Designing an antibody Fv against an anti-sigma factor antagonist

How does an antibody grip a surface that mixes greasy side chains, charges and exposed backbone? This site on an anti-sigma factor antagonist poses that problem, since covering its hydrophobic parts risks burying polar groups without partners. All structures and binding effects here are computed estimates that await experimental confirmation.

The target: MELSSKTEDQVRIVTVKDTRIDAAVAIEFKDAMRAATDDGPDLVVLDLAAVGFIDSSGLGAIVAAMKHLAPQRKLALAGLTPPVDKVFRLTRMDSVFSLYPTLDDARSALAT

The starting Fv: VH: QVQLKQSDAELVKPGASVKISCKASGYTFEGSEMHWVKQKPEQGLDWIGYINTESGVTKYNEKFKDKVTLTADKSSSTASMHLNSLTSEDSAVYFCKRAYFSLHYWGQGTTLTVSS VL: DILMTQSHKFMSTSVGDRVSITCKASQDILFGLAWYQQKPGRSPKVLIYSASNRYTGVPDRFTGSGSGTDFTLTISNVQSEDLTDYFCQQGLDLPLTFGVGTKLELK

Predicted starting complex, target first:
Amino acid sequence: MELSSKTEDQVRIVTVKDTRIDAAVAIEFKDAMRAATDDGPDLVVLDLAAVGFIDSSGLGAIVAAMKHLAPQRKLALAGLTPPVDKVFRLTRMDSVFSLYPTLDDARSALAT
Amino acid sequence: QVQLKQSDAELVKPGASVKISCKASGYTFEGSEMHWVKQKPEQGLDWIGYINTESGVTKYNEKFKDKVTLTADKSSSTASMHLNSLTSEDSAVYFCKRAYFSLHYWGQGTTLTVSS
Amino acid sequence: DILMTQSHKFMSTSVGDRVSITCKASQDILFGLAWYQQKPGRSPKVLIYSASNRYTGVPDRFTGSGSGTDFTLTISNVQSEDLTDYFCQQGLDLPLTFGVGTKLELK
Repeated sequence: MELSSKTEDQVRIVTVKDTRIDAAVAIEFKDAMRAATDDGPDLVVLDLAAVGFIDSSGLGAIVAAMKHLAPQRKLALAGLTPPVDKVFRLTRMDSVFSLYPTLDDARSALAT
Repeated sequence: QVQLKQSDAELVKPGASVKISCKASGYTFEGSEMHWVKQKPEQGLDWIGYINTESGVTKYNEKFKDKVTLTADKSSSTASMHLNSLTSEDSAVYFCKRAYFSLHYWGQGTTLTVSS
Repeated sequence: DILMTQSHKFMSTSVGDRVSITCKASQDILFGLAWYQQKPGRSPKVLIYSASNRYTGVPDRFTGSGSGTDFTLTISNVQSEDLTDYFCQQGLDLPLTFGVGTKLELK
């Protein structure tokens, strides 16, 4: 599980490099997410544009990341591919997370 | 700009049926959920159900399943709610609401008055 | 069905004050809570989604907090236009459910 991160204008952007977030990598994702957000600004965007598959373990890992950042830091998700978007809609996780179609949409919403 | 335009207020007699429409503009109608909400001043807000505007799949709140039918017409970008066998308990303001990611838009509301 | 309880139907405050409106879910809804403002004769306006995320154009005096079952909407420096109705809504389980609302009124 490989993540990259950068900080732009008070936002930490964490990009998932792998195409799957599933049971096989859920623990590694949680650890990498904590390392990528150990410090930095209050706003974190997880860029999922490369991710084509998420299962229940992957969803749970993202929830755990959100719980770890709360209450001080806020997590938004951007760039959901059609298969991943469907999983979020079917599970109603689109009510739990701040979701944006693209990274640019997330930037615009968070820039206030 | 995204806009949801609902049909005009209705005054109807008990036992009749009515169709409340919600016309969408400023976005691609397919690929989102159109939700419907009932508001009575004394009872607050009740979620009625939704229709997936791409698949046509519906989900209903159990308390409305025998009262309400939801439809969507892609060619006119219009979602509709049919209410049957009207009684005074159906008098309320009805809202359509689009849900697309974290982007939420409400129609202006349609007042239904059922009066003998 | 998930019951959403707002413990106060009415709350009195003054312009310039800080007020907190609470909402409790009957079971864990994670962060799946939205806060709405509604003025008489108008559609609900979303203030907060995902428990704490302010919707675009909402003043920063509105703050959402909480997770799980206990949630709070805090209004700092209350303005006269804030003296209206507030509802919480859970979005995690069908049927979607609302709190009965809290009316914020002038002391």

H: and L: mark the binder's heavy and light chains, and unprefixed residues are the target's. Numbering is sequential along each chain. At the start, CDR-H3 lies against Leu99 through Pro101, CDR-L1 covers Met66 and Val96, CDR-L2 meets Lys74 and Ser98, and CDR-L3 reaches Arg92. Each step mutates the incumbent, the best design so far.

True or false: L:G91Q, in CDR-L3, binds about as well as the incumbent? False; predicted binding is worse. The backbone of L:Gly91 hydrogen-bonds to Arg92 and Ser95, while glutamine keeps only the Ser95 bond. The new side chain finds no partner and may crowd the loop.

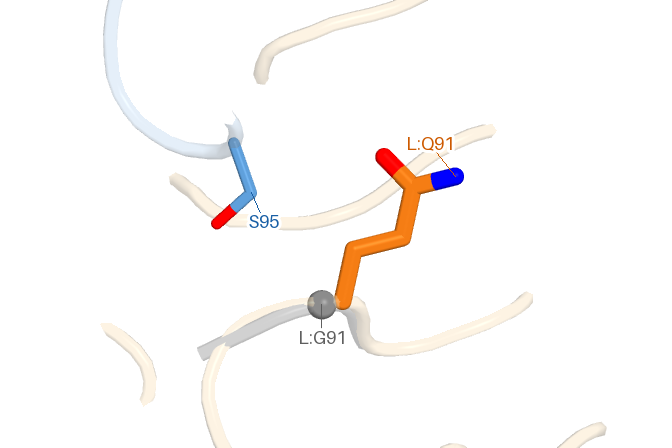
L:G91Q beside Ser95, with the old side chain gray, the new one orange and target residues blue, as in all close-ups. Only one of the repeated predictions is pictured each time, with dashes for its possible hydrogen bonds; the description keeps to bonds found in a majority of the models.

Does H:Y100P/L:L94T, in CDR-H3 and CDR-L3, strengthen binding? No, it is predicted to weaken it. H:Tyr100 rests on Pro101, but proline meets Asp94 instead, and H:Ser102 loses its backbone pairing with Leu99. Threonine only grazes Arg92, against which L:Leu94 packed. Either mutation could be responsible.

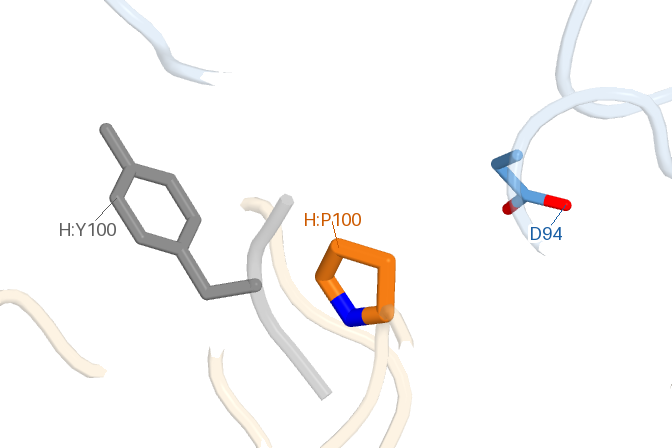
H:Y100P near Asp94, with the old binder superimposed on the new pose.

What is the predicted effect of H:N52D/L:F31L, in CDR-H2 and CDR-L1? Neutral. Where asparagine hardly reached Arg89, aspartate forms a salt bridge, as does H:Glu33. Leucine keeps Met66 but gives up the phenylalanine's contacts with Lys67, Ala70 and Val96. Gain and loss may cancel, and the incumbent stays.

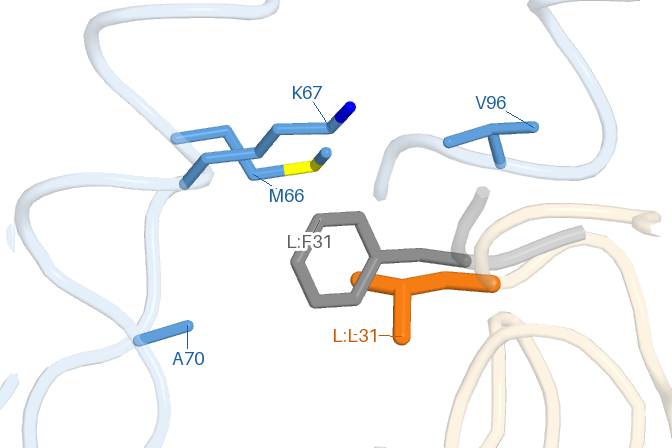
L:F31L with Met66, Lys67, Ala70 and Val96.

Should we consider L:S52D/L:N53S, both in CDR-L2, a downgrade? Yes, a predicted downgrade. Aspartate keeps the backbone bond to Lys74 and leans on that lysine without forming a salt bridge. Serine, like asparagine, bonds to Ser98. L:Phe31 slips off Lys67, but the contacts offer no clear explanation.

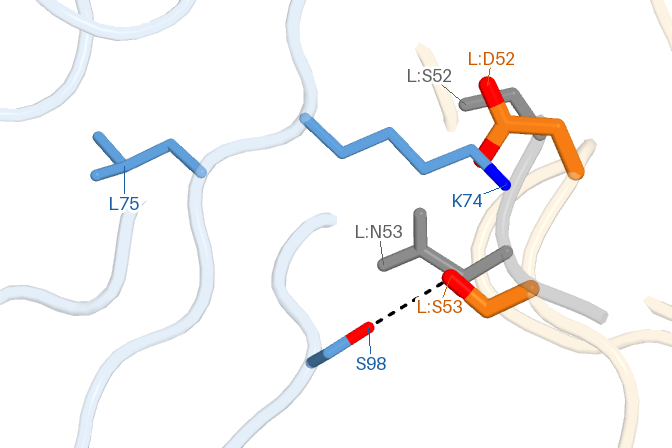
L:S52D/L:N53S with Lys74, Leu75 and Ser98.

Is it true that L:G32T, in CDR-L1, leaves binding about equal? No; predicted binding is far worse. L:Gly32 just brushes Ser95 and Val96, and with threonine no reliable pose emerges. There is probably no room here for a branched side chain.

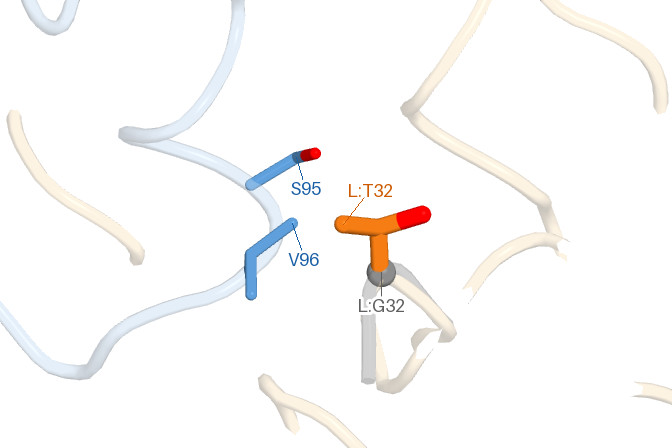
L:G32T near Ser95 and Val96, with the variant superimposed on the earlier pose.

Does L:S50D, in CDR-L2, tighten the grip? No, computed binding becomes much weaker, and the placement is uncertain. L:Ser50 hydrogen-bonds to the backbone of Val96, Phe97 and Ser98. A hydroxyl can donate to backbone carbonyls, whereas a carboxylate cannot and would likely be repelled.

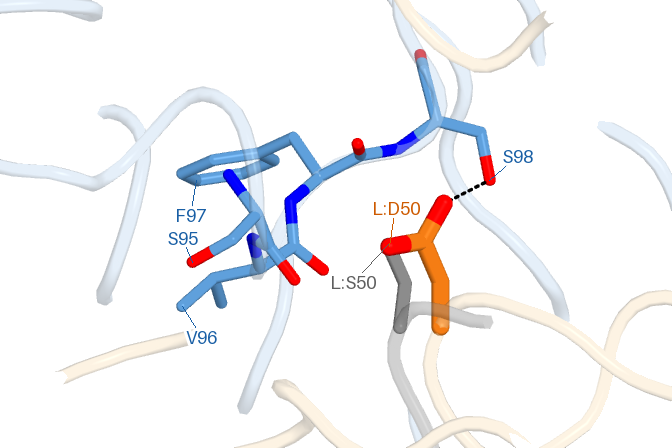
L:S50D beside Ser95, Val96, Phe97 and Ser98.

What does H:F101Y/L:G32I, in CDR-H3 and CDR-L1, do to predicted binding? The effect is strongly negative. H:Phe101 ordinarily nestles among Leu80, Leu99, Tyr100 and Pro101, but this variant has no trustworthy pose. Isoleucine at L:32 may suffice to explain that, given the threonine result, so we cannot judge the tyrosine.

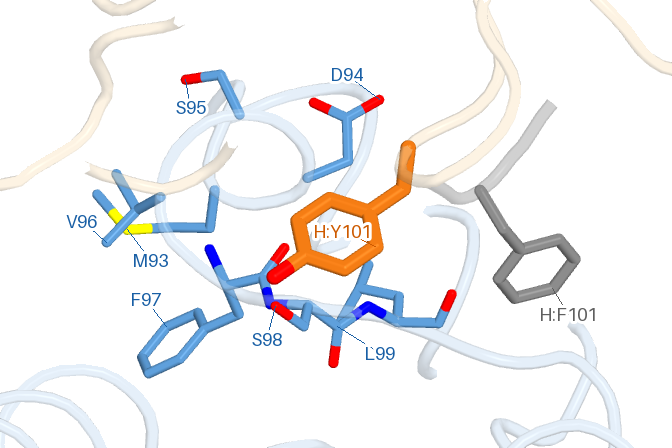
H:F101Y near Met93 through Leu99, with the variant superimposed on the earlier pose.

Is H:Y50V/L:L30I, in CDR-H2 and CDR-L1, a downgrade? No, it is computed to be a lateral move, and the incumbent stays. Valine abandons the tyrosine's faint touch on Arg92, while isoleucine keeps Val96 and releases Met93. H:Ser102 gains a bond to the Phe97 backbone. The lost contacts seem minor or compensated.

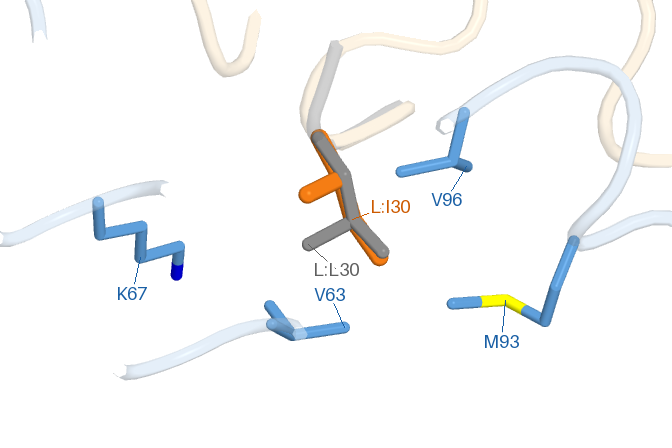
L:L30I with Val63, Lys67, Met93 and Val96.

True or false: H:F101N, in CDR-H3, matches the incumbent? False; modelled binding is worse. Asparagine leaves the ring's hydrophobic seat and merely skims Asp85, Asp94 and Leu99. H:Ser102 also loses its backbone pairing with Leu99, suggesting that the ring both covers a greasy patch and steadies the loop.

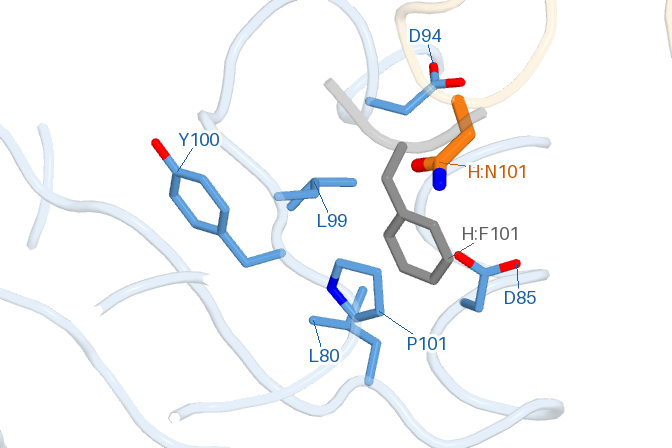
H:F101N with Leu80, Asp85, Asp94, Leu99, Tyr100 and Pro101.

Does L:N53Y, in CDR-L2, strengthen binding? Yes, predicted binding improves, and this becomes the incumbent. Asparagine offered a hydrogen bond to Ser98. Tyrosine lies against Met66, Lys74, Leu75 and Ser98 and bonds to the Leu75 backbone, while H:Ser102 gains a bond to Phe97. A large ring with a polar tip appears to suit a spot where nonpolar surface adjoins exposed backbone.

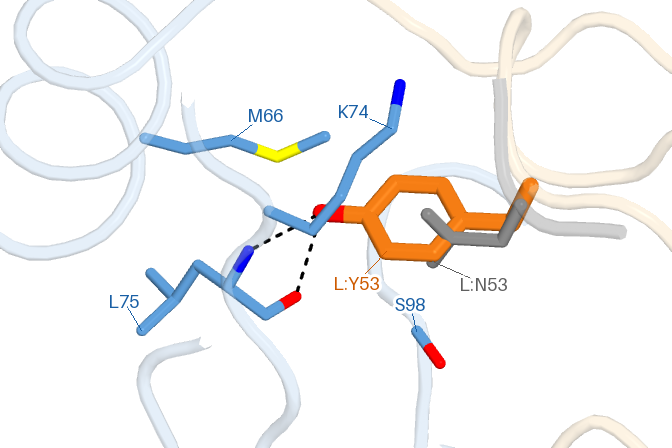
L:N53Y with Met66, Lys74, Leu75 and Ser98.

With that tyrosine in place, what is the effect of L:S50D? Strongly negative in the prediction. The serine now bonds to the backbone of Ser95, Val96 and Phe97, and aspartate again yields no dependable pose. The better neighbor apparently cannot offset a charge against this backbone.

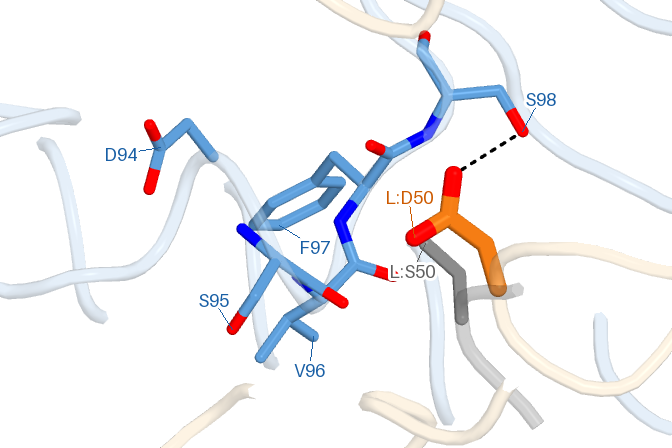
L:S50D beside Asp94 through Ser98.

Should L:F31V, in CDR-L1, count as a downgrade? Yes, a large predicted one. Phenylalanine spans Met66, Lys67, Ala70 and Val96, while valine reaches only Val96. L:Tyr53 also comes away from Met66 and loses its packing on Leu75, so the two rings may support each other.

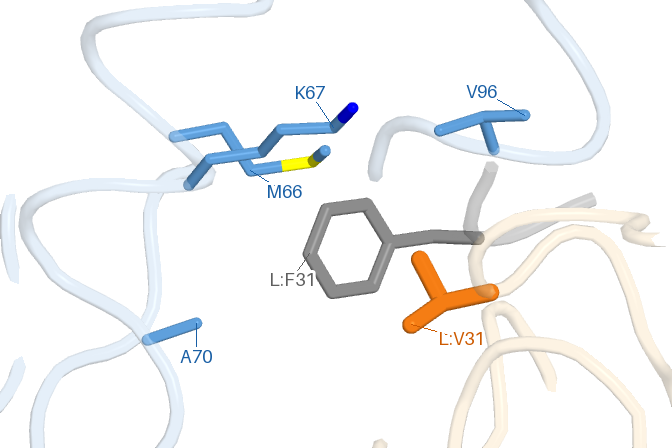
L:F31V with Met66, Lys67, Ala70 and Val96.

Do the incumbent and L:Y49H, a framework mutation just before CDR-L2, bind about equally? No; the variant is predicted to bind better and takes over. Histidine still rests on Ser98 but drops the tyrosine's hydrogen bonds to Ser98 and Tyr100. The smaller ring may fit more comfortably, though the contacts do not explain the gain.

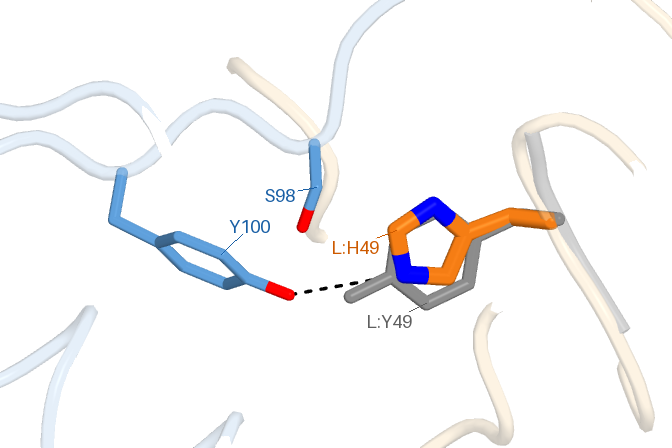
L:Y49H with Ser98 and Tyr100.

Does H:A99K/L:S52G, in CDR-H3 and CDR-L2, strengthen binding? Yes, computed binding improves, and both mutations are carried forward. Alanine had no stable contact, whereas the long lysine reaches the Asp94 backbone with a hydrogen bond. Glycine gives up the serine's side-chain bond to Lys74 but keeps the backbone one. We cannot divide the credit. L:Gly91 also loses its Arg92 bond, so that loss alone hardly explains the earlier glutamine result.

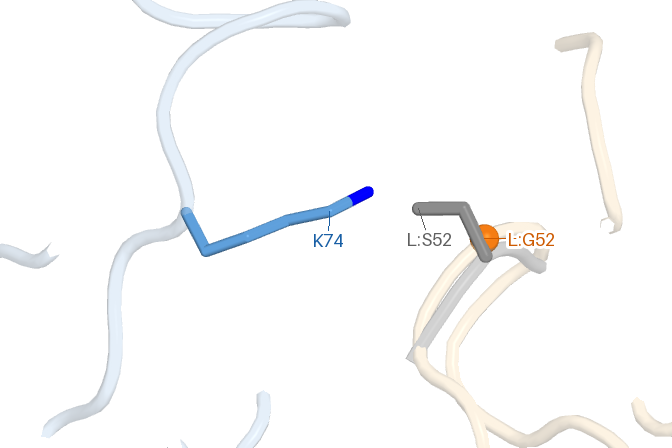
L:S52G beside Lys74.

How does L:F31P/L:T56I, in CDR-L1 and CDR-L2, affect predicted binding? Negatively. Proline holds Met66 and Val96 but misses Lys67, and L:Tyr53 loses Met66. At L:56, a glancing contact merely moves from Ala109 to Thr112. The missing ring is the likelier cause, although this pair does not isolate it.

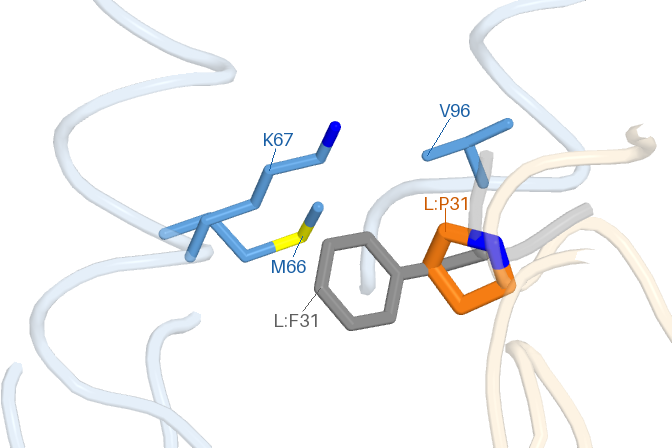
L:F31P with Met66, Lys67 and Val96.

Is L:F31M, in CDR-L1, a downgrade? Yes, according to the prediction. Methionine retains Met66 but not Lys67 or Val96, and L:Tyr53 again leaves Met66. A flexible chain seems a poor substitute for a broad ring. Leucine was tolerated earlier, but alongside new salt bridges and before L:Tyr53 arrived.

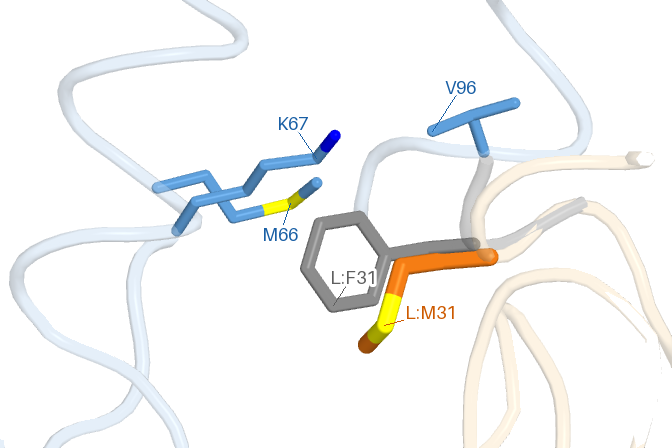
L:F31M with Met66, Lys67 and Val96.

True or false: H:S102G/L:L94G, in CDR-H3 and CDR-L3, binds about as well as the incumbent? False; expected binding is far worse. H:Ser102 bonds to the backbone of Phe97 and Leu99 and touches Tyr100, while glycine scarcely reaches Leu99. Glycine at L:94 lets go of Arg92. Both remove contacts and may loosen their loops, and their shares are unknown.

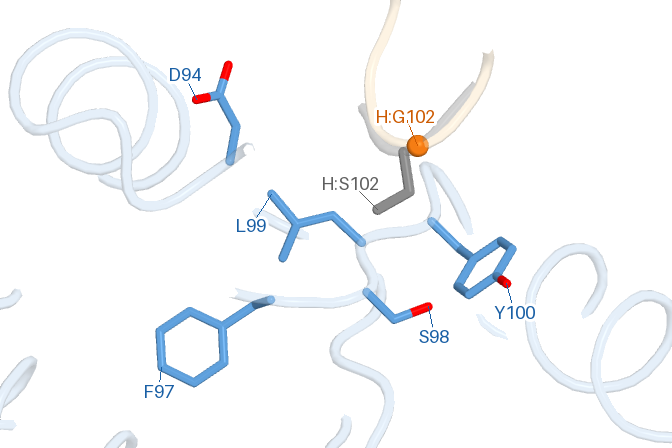
H:S102G with Asp94, Phe97, Ser98, Leu99 and Tyr100.

The best design overall therefore carries H:A99K/L:Y49H/L:S52G/L:N53Y. It is predicted to bind far better than the start, with a confidently modelled interface.

Its sequence: VH: QVQLKQSDAELVKPGASVKISCKASGYTFEGSEMHWVKQKPEQGLDWIGYINTESGVTKYNEKFKDKVTLTADKSSSTASMHLNSLTSEDSAVYFCKRKYFSLHYWGQGTTLTVSS VL: DILMTQSHKFMSTSVGDRVSITCKASQDILFGLAWYQQKPGRSPKVLIHSAGYRYTGVPDRFTGSGSGTDFTLTISNVQSEDLTDYFCQQGLDLPLTFGVGTKLELK

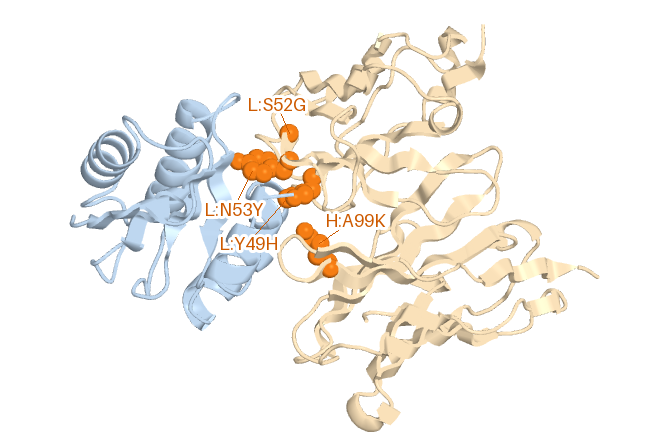
The final complex, with the target pale blue, the binder pale orange and side chains that differ from the start as orange spheres.

So what does this target want? The predictions favor aromatic rings on its hydrophobic patches: L:Phe31 over Met66, Lys67 and Val96, L:Tyr53 between Met66 and Leu75, and H:Phe101 against Leu99 through Pro101. For the exposed backbone from Val96 to Leu99, they favor small hydroxyls at L:50 and, less certainly, H:102. They prefer glycine at L:32 and L:91 and histidine over tyrosine at L:49. H:Lys99 and L:Gly52 are supported as a pair, while the case for keeping H:Tyr100 on Pro101 and L:Leu94 on Arg92 also rests on paired mutations.

The predictions argue against a carboxylate at L:50, branched bulk at L:32, a small polar residue at H:101 and loss of the ring at L:31. They also caution against judging by hydrogen bonds alone, since a design can shed some and still improve its predicted binding.